User: My target is a putative pre-16S rRNA nuclease from Eubacteriales, though the sequence may cover only one domain of it. The binder is a nanobody of 117 residues. I number each chain in order from its first residue.
Target sequence: MKIMSVDYGDRRTGIALSDIRGILASPLTVIKESYQPKLAKEIVSLAVDNDVKTVVIGLPRNMDGSYGYRCDECKSLGEAISNINAELNICFEDERLTTVIAHNVLSENNVRGKKRKDTVDAVSAVMILQSYLDKNK
Starting nanobody: EVQLVESGGGLVQPGGSLRLSCAASGGTSGESDWGWFRQAPGKEREFVAAIYPEFDLPAYADSVKGRFTISADNSKNTAYLQMNSLKPEDTAVYYCAKIVNPEPTDWGQGTLVTVSS

Predicted complex (target, then binder):
């Protein structure tokens, strides 16, 4: 079964999906939802539709290694997902703010509409998932 | 129907560079997602790099970040892998693949890269 990652954001949440062999992480979609219970339902629906057994939620960290203020919200999302579908395995992957910095340098050429912005937001989820896959070979 | 042909492999000393190319023929032209993978003797095939043109950002395995650069020219139906600062542990057969999200579906035959003194 496949593995899914979630880069949980205030207004946009990036979703990535693994291949069936767990080698490659690919961007799937961005969910635009601020209300966590509804977001959790959408994540579960995507997981079921794509034969996912494991959902990896990124835990943001500051550059100094301290936890970002969103870590409690990410854990709450994991609980919400598990409450909807207890058969999904919820894992957390530590991340360091790697994608935000590069976005400012490249955004002027790639911002051609909402489709492009949604695509860039999914890249953070890919980075989370690929790191998880590489560790768990 | 789609055929992928890797080229650019060979023998190189540690610290050297190689540029791999992957040319596709057949199938649909246009935007494609590409991946590079490698398999060392006695090991499982592992991810090296992927590029998703809609995102305008590549993805890399941790072991190659900062040393390898993936690129693609979808108008020529070709992907590239620039490999710098090569190490003996980079020795492997390198495969390219087209990705139909989320699956790598079409594979090349592989090109051998040997990094040795």
């Amino acid at each position: 079964m496949k593995i899914m990652s979630v880069d949980y954001g205030d207004r946009r949440t990036g979703i990535a999906l693994s291949d069936i062999r767990g080698i490659l992480a690919s961007p799937l979609t961005v969910i635009k939802e601020s209300y966590q219970p509804k977001l959790a339902k959408e994540i579960v629906s995507l997981a079921v539709d794509n034969d996912v057994k494991t959902v990896v939620i990124g835990l943001p960290r500051n550059m100094d290694g301290s936890y970002g203020y969103r870590c409690d919200e990410c854990k709450s999302l994991g609980e919400a997902i598990s409450n909807i579908n207890a058969e999904l395995n919820i894992c957390f992957e530590d991340e360091r703010l790697t994608t935000v910095i590069a976005h400012n340098v490249l955004s002027e050429n790639n911002v051609r509409g909402k489709k492009r912005k949604d695509t860039v937001d999914a890249v953070s989820a890919v980075m989370i998932l690929q790191s998880y896959l590489d560790k768990n070979k | 129907e789609v055929q992928l042909v890797e080229s650019g492999g060979g023998l190189v000393q540690p610290g050297g560079s190689l540029r791999l190319s992957c040319a596709a023929s057949g199938g649909t032209s246009g935007e494609s997602d590409w991946g590079w993978f490698r398999q060392a003797p006695g090991k499982e095939r592992e991810f090296v790099a992927a590029i998703y043109p809609e995102f305008d950002l590549p993805a890399y395995a941790d072991s190659v970040k900062g040393r390898f650069t993936i690129s693609a020219d979808n108008s020529k139906n070709t992907a590239y892998l620039q490999m710098n600062s090569l190490k003996p542990e980079d020795t492997a057969v390198y495969y390219c693949a087209k990705i139909v999200n989320p699956e790598p579906t079409d594979w090349g035959q592989g090109t051998l890269v040997t990094v040795s003194s």
What does the site look like?

Advisor: It is a mostly greasy patch with charged edges. On the target, loop residues I23 and L24 lead into a strand running through A25, S26 and P27, and a helix carrying A122, V123 and Q130 lies alongside. D19 sits at one edge, D134 and K137 at another. In the starting pose, the binder's Y52, F55 and L57, all in CDR2, cover the strand and helix, while I99 to P104 in CDR3 reach L24 and the loop around D19. Framework residue F37 touches I23, and E46 pairs with K137. Structures and binding verdicts alike are computed here; none comes from an experiment.

User: Start with Y to A at position 52. The tyrosine sits in CDR2, packs against target S26 and P27, and hydrogen-bonds to S26 and to the backbone of A25. Is the predicted effect of this mutation on affinity positive, negative, or null?

Advisor: Negative. The mutant is predicted to bind worse than the starting design, which remains the best design so far. The model can't place A52 with confidence, so there are no new contacts to read. A likely reason is that alanine has neither the ring to cover S26 and P27 nor the hydroxyl to hydrogen-bond.

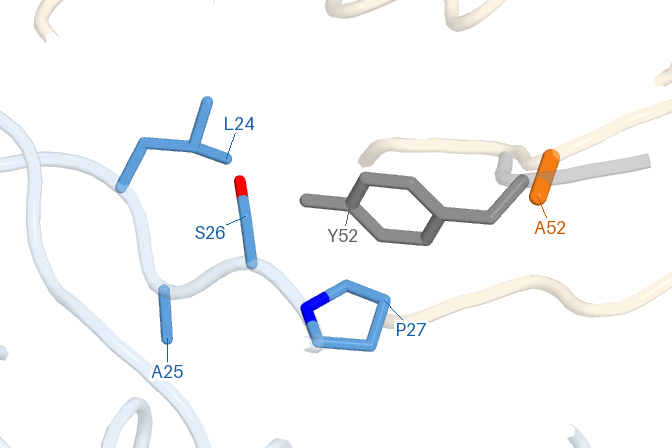
Y to A at position 52, laid onto the earlier design's pose, with the old side chain in gray, the new one in orange and target residues L24, A25, S26 and P27 in blue. Dashes in these pictures mark polar contacts in a single prediction; the text follows the consensus of the predictions, so the two can differ.

User: Next, E to D at position 54, also in CDR2. The glutamate has no steady contact with the target. Does the mutation help or hurt?

Advisor: It hurts, according to the prediction: the mutant ranks worse, and the starting design stays in place. The aspartate has no reliable modelled position either. Both residues are acidic and differ by little more than length, and the contacts don't explain the drop.

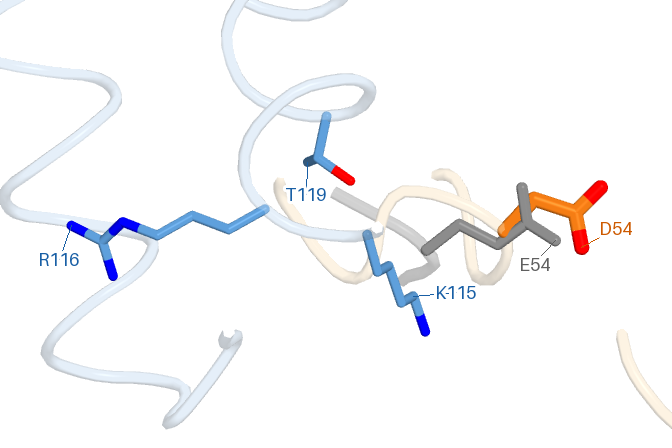
E to D at position 54, with target residues K115, R116 and T119.

User: Now P to I at position 104, in CDR3. The proline packs on target D19. Tell me whether the mutation affects how the binder is predicted to bind.

Advisor: It seems to: predicted binding improves by a large margin, and I104 is carried forward in the best design so far. The isoleucine packs on I23 and L24 instead of D19. F37 also picks up L24, and W107 picks up I23. There are losses too, namely the salt bridge from E46 to K137 and the contacts of P102 with S18 and D19. The gain probably reflects a greasy side chain meeting greasy neighbors rather than a charged one.

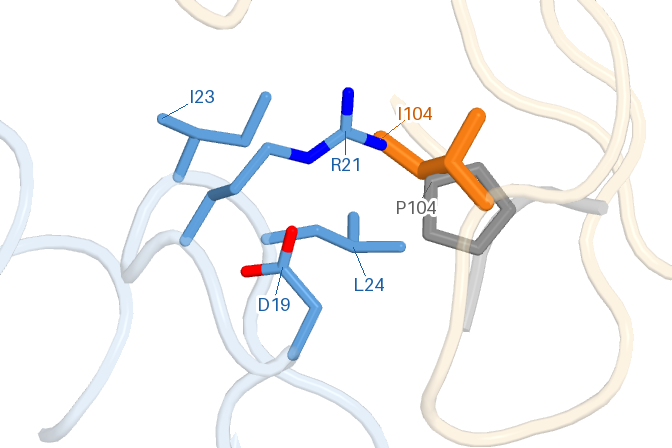
P to I at position 104, with target residues D19, R21, I23 and L24.

User: On that background, take F to W at position 55 in CDR2. The phenylalanine packs on P27 and A122 of the target. I would be grateful to learn whether this mutant is expected to keep, gain or lose binding.

Advisor: It is likely to gain binding. The mutant is predicted to be better than the best design so far and replaces it, so W55 now joins I104. The tryptophan keeps P27 and A122 and adds L28, T29, V30 and D118, while its backbone hydrogen-bonds to T119. The larger aromatic surface plausibly accounts for the wider coverage.

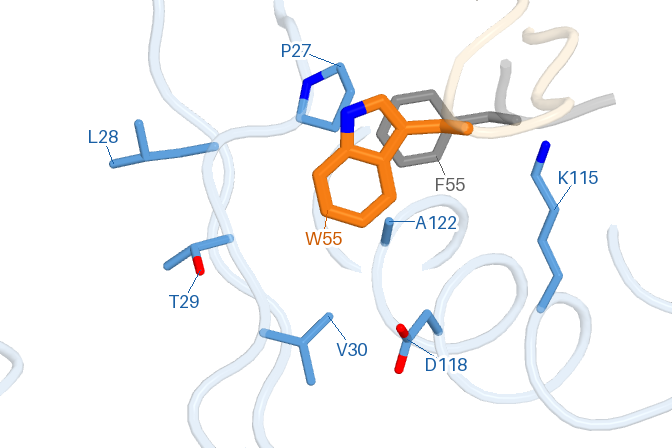
F to W at position 55, with target residues P27, L28, T29, V30, K115, D118 and A122.

User: Then P to N at position 102 in CDR3. In the current pose the proline packs on target L17. Is the expected effect on affinity positive, negative, or null?

Advisor: Negative. The mutant is predicted to bind worse, so P102 stays. The asparagine leaves L17 and packs on S26. Two hydrogen bonds disappear elsewhere: Y52 to S26, and N101 to the backbone of P27. One possible reason is that polar asparagine is a poorer partner for a leucine than proline is.

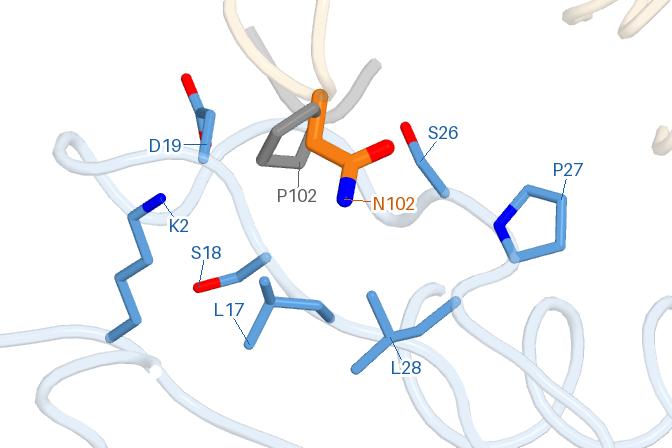
P to N at position 102, with target residues K2, L17, S18, D19, S26, P27 and L28.

User: What about T to S at position 28, in CDR1? The threonine makes no steady contact with the target. Does the change help or hurt?

Advisor: Neither. Predicted binding is about the same, and the best design so far doesn't change. The serine makes no steady contact either, which fits a small, conservative swap away from the interface.

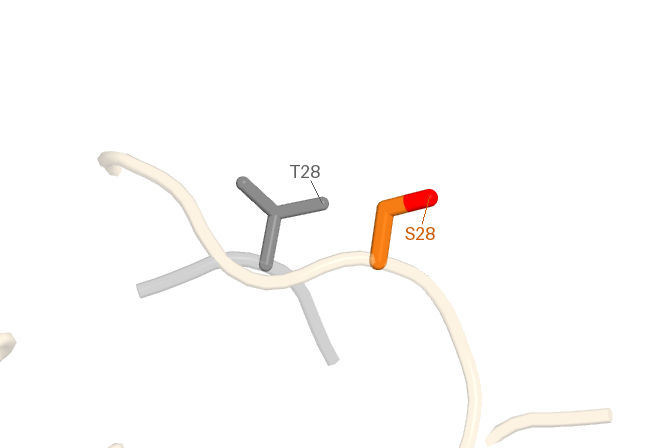
T to S at position 28, where no target residue is close enough to be drawn.

User: Here is a triple mutant: A to L at position 50 in CDR2, with I to V at position 99 and N to T at position 101, both in CDR3. A50 only grazes target L24, I99 packs on L24, and N101 hydrogen-bonds to the backbone of P27. Tell me whether the trio affects predicted binding.

Advisor: It seems to: predicted binding weakens greatly, and none of the three mutations is kept. No new side chain has a dependable modelled position. Valine is smaller than isoleucine and may cover L24 less well, but the three changes come together, so the blame can't be assigned.

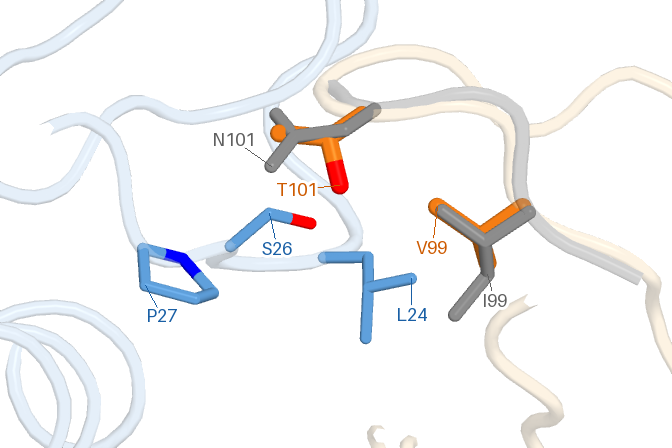
I to V at position 99 and N to T at position 101, with target residues L24, S26 and P27.

User: Another triple: Y to L at position 52, P to N at position 102 and E to R at position 103. Y52 still packs on S26 and P27 and hydrogen-bonds to S26 and the backbone of A25, and P102 packs on L17. E103, in CDR3, forms a salt bridge with target K2, packs on D19 and I20, and hydrogen-bonds to the backbone of I20, although D19 is a like charge nearby. Is this mutant expected to keep, gain or lose binding?

Advisor: It is likely to lose binding, and by a wide margin. The best design so far stands. None of the new residues can be placed confidently. An arginine at 103 would put a positive charge where K2 had a negative partner, which may contribute. P to N at 102 is already predicted to be worse alone, but how the larger loss divides is unknown.

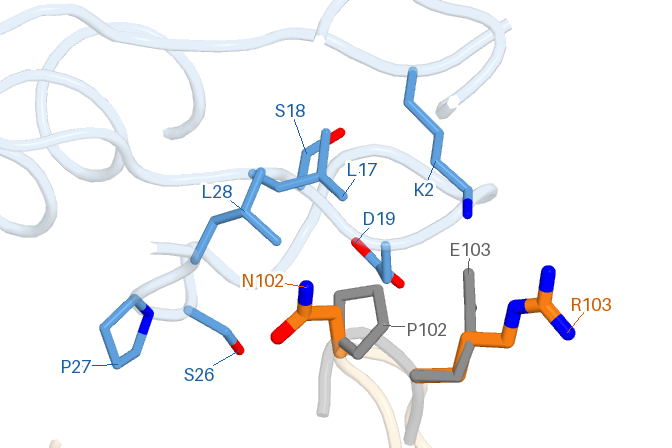
P to N at position 102 and E to R at position 103, laid onto the earlier design's pose, with target residues K2, L17, S18, D19, S26, P27 and L28.

User: Now T to S at position 28, P to T at position 58 and N to G at position 101 together. T28 and P58, the latter in CDR2, have no steady target contact, while N101 hydrogen-bonds to the backbone of P27. Is the predicted effect on affinity positive, negative, or null?

Advisor: Positive. The mutant is predicted to be better, so S28, T58 and G101 all carry forward with W55 and I104. T58 packs on V105 and pairs backbone to backbone with H103. G101 makes only slight contact with S26, and S28 still touches nothing steadily. Elsewhere, F47 gains V100, and W55 gains R116 and a backbone hydrogen bond to N104 while giving up the one to T119. Y52 loses its hydrogen bond to S26. T to S at 28 is neutral by itself, but nothing separates the other two. The new contacts at 58 make a contribution there plausible, no more.

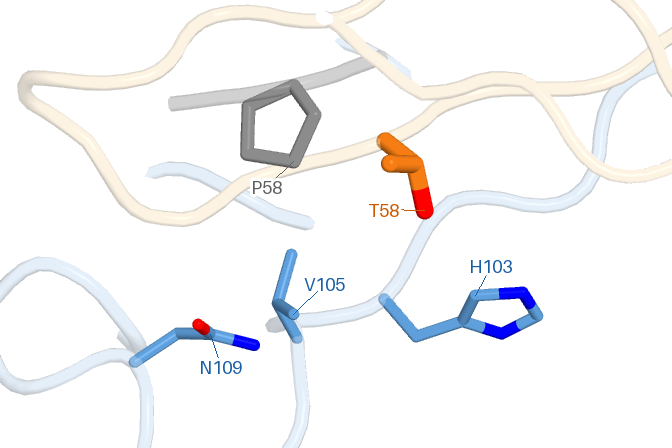
P to T at position 58, with target residues H103, V105 and N109.

User: From this new best, consider D to S at position 56 in CDR2. The aspartate's backbone hydrogen-bonds to N104 and pairs with the backbone of V105. Does the mutation help or hurt?

Advisor: Neither, by the prediction: binding comes out about the same, and D56 stays. S56 keeps the backbone pairing with V105 but loses the hydrogen bond to N104. Since the contacts here come from the backbone, the side chain's identity may matter little between these two.

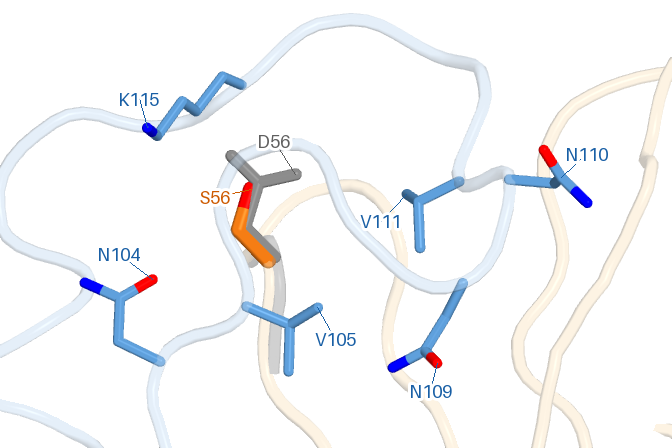
D to S at position 56, with target residues N104, V105, N109, N110, V111 and K115.

User: Next, I to L at position 99. The isoleucine packs on L24. Tell me whether that affects predicted binding.

Advisor: It seems to: predicted binding weakens greatly, and I99 is retained. Yet L99 still packs on L24. The differences lie elsewhere: W55 loses R116 and its backbone hydrogen bond to N104, D56 loses its own bond to N104, Y52 gains V126, and I104 gains D19. Leucine matches isoleucine in size and greasiness but branches differently, so shape may matter. The contacts don't fully explain so large a drop.

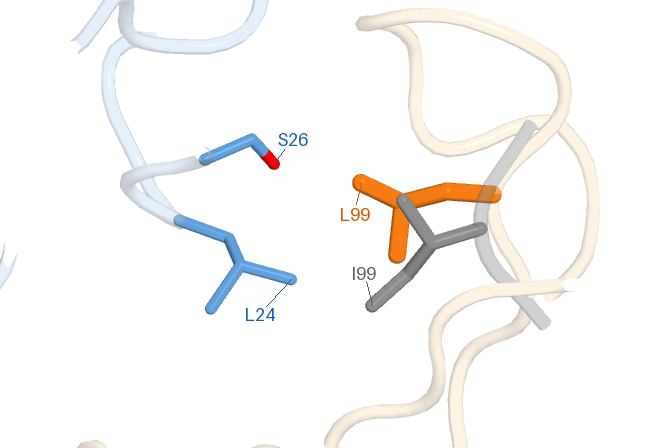
I to L at position 99, with target residues L24 and S26.

User: Take E to A at position 31 in CDR1, W to E at position 55 and D to P at position 56. E31 has no steady target contact. W55 packs on P27, L28, T29, V30, R116, T119 and A122, with a backbone hydrogen bond to N104, and D56 makes its backbone bonds to N104 and V105. Is this mutant expected to keep, gain or lose binding?

Advisor: It is likely to lose binding, by a large margin, so all three original residues stay. The model finds no trustworthy position for any replacement. Glutamate would trade a broad aromatic surface for a smaller, charged side chain, a plausible source of trouble, though the trio doesn't isolate it.

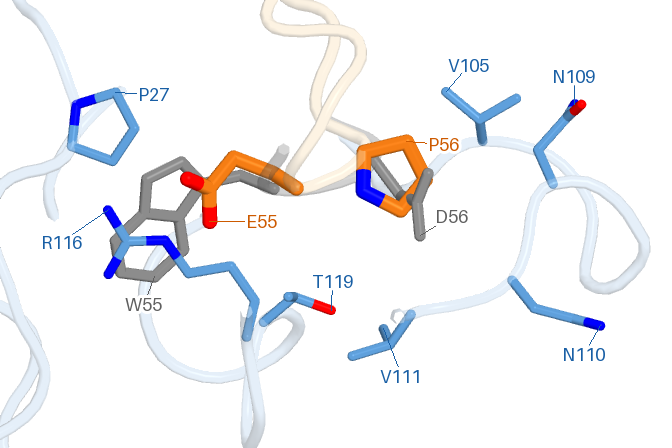
W to E at position 55 and D to P at position 56, laid onto the earlier design's pose, with target residues P27, V105, N109, N110, V111, R116 and T119.

User: Now E to L at position 103 alone. The glutamate still has its salt bridge with K2, its packing on D19 and I20, and its hydrogen bond to the backbone of I20, with D19's like charge close by. Is the predicted effect on affinity positive, negative, or null?

Advisor: Negative, and strongly so. The mutant is predicted to be far worse, and E103 stays. L103 has no confident placement. Leucine carries no charge for K2 and can't make the side-chain hydrogen bond, which probably outweighs any relief from removing the like charge near D19.

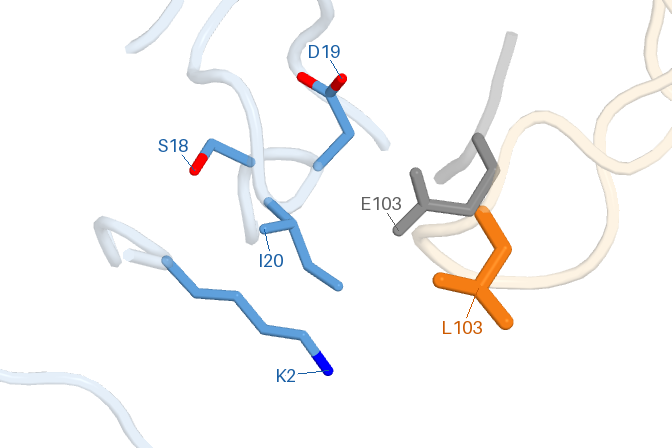
E to L at position 103, with target residues K2, S18, D19 and I20.

User: Then E to Y at position 31, Y to E at position 52 and L to G at position 57. E31 touches nothing steadily. Y52 packs on S26 and P27 and hydrogen-bonds to the backbone of A25. L57, in CDR2, packs on A122, V123 and V126 of the target helix. Does the trio help or hurt?

Advisor: It hurts badly, as predicted, and the best design so far is unchanged. None of the three new residues settles into a reliable position. Glycine has no side chain to cover the helix, so a loss of greasy contact at 57 is one plausible factor among three.

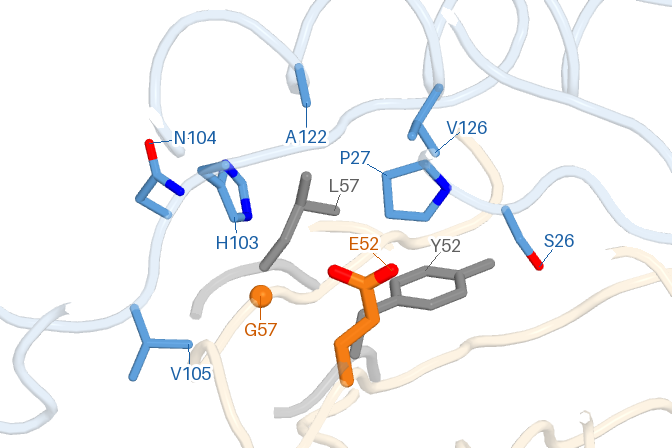
Y to E at position 52 and L to G at position 57, laid onto the earlier design's pose, with target residues S26, P27, H103, N104, V105, A122 and V126.

User: Try L to T at position 57 by itself, with the leucine still packed on A122, V123 and V126. Tell me whether it affects predicted binding.

Advisor: It seems to: predicted binding weakens greatly, and L57 stays. T57 keeps only V123. F47 loses V100, and W55 gives up R116 and its backbone bond to N104 while gaining one to T119. Threonine is smaller and more polar than leucine, which likely suits this greasy helix face less well.

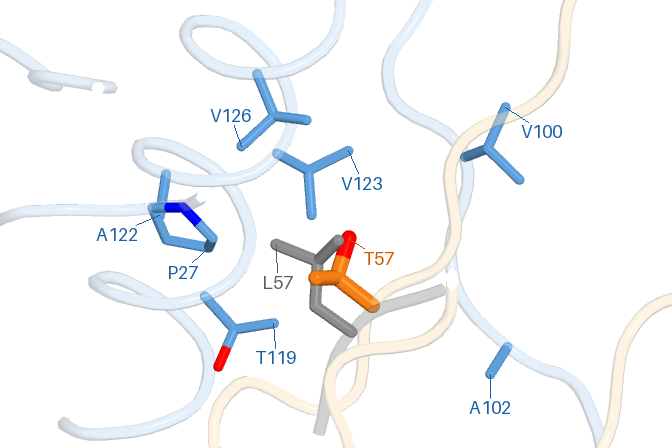
L to T at position 57, with target residues P27, V100, A102, T119, A122, V123 and V126.

User: And Y to V at position 52, L to Y at position 57 and P to A at position 102 together? Y52 packs on S26 and P27 and bonds to the backbone of A25, L57 covers A122, V123 and V126, and P102 packs on L17. Is the mutant expected to keep, gain or lose binding?

Advisor: It is likely to lose binding, again by a large margin, and none of these mutations is adopted. No replacement has a confident modelled position. Valine lacks the hydroxyl that Y52 uses to reach A25's backbone, which may be part of it, but the three effects can't be separated.

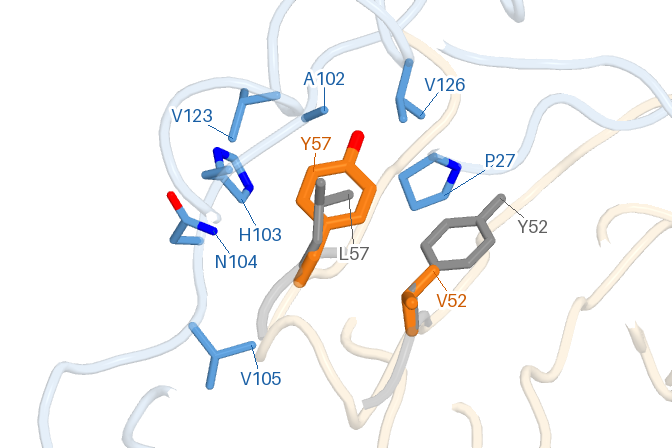
Y to V at position 52 and L to Y at position 57, laid onto the earlier design's pose, with target residues P27, A102, H103, N104, V105, V123 and V126.

User: Which design is the best overall, and how does it compare with the start?

Advisor: It is the one carrying S28, W55, T58, G101 and I104, predicted to bind far better than the start, with a confidently modelled interface. In that pose E54 also forms a salt bridge with target R116.
Final nanobody: EVQLVESGGGLVQPGGSLRLSCAASGGSSGESDWGWFRQAPGKEREFVAAIYPEWDLTAYADSVKGRFTISADNSKNTAYLQMNSLKPEDTAVYYCAKIVGPEITDWGQGTLVTVSS

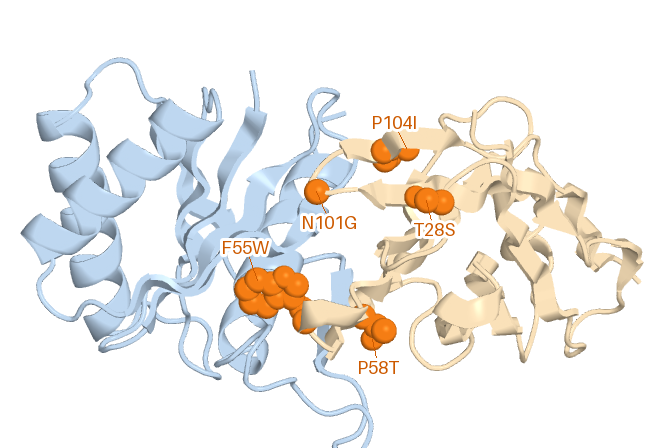
The whole final complex, with the target in pale blue, the binder in pale orange and the side chains that differ from the start as orange spheres.

User: So what does this target want from a binder?

Advisor: The predictions favor greasy and aromatic side chains over the center, with a well-placed negative charge at the edge. At 55, a broad aromatic serves the strand and helix, and tryptophan is favored over phenylalanine. At 52, tyrosine is favored, since it both packs and hydrogen-bonds; alanine is worse alone, and leucine, glutamate and valine appear only in losing combinations. At 57, leucine suits the helix, and threonine is far worse.

In CDR3, isoleucine is favored at 104, against I23 and L24, and at 99, where even leucine costs a lot. Glutamate is favored at 103, near K2, and proline is favored over asparagine at 102, beside L17. Glutamate at 54 is also worth keeping, since aspartate is predicted to be worse.

Some positions are less settled. Threonine at 58 and glycine at 101 arrive together, so their separate worth is unknown. Serine is tolerated at 28 and 56. Position 31 changes only within losing trios, so it teaches little.

What the predictions advise against is shrinking Y52, making L57 smaller and more polar, or removing the negative charge at 103. They also urge caution with conservative swaps: I to L at 99 and E to D at 54 both look mild, and both are predicted to cost binding.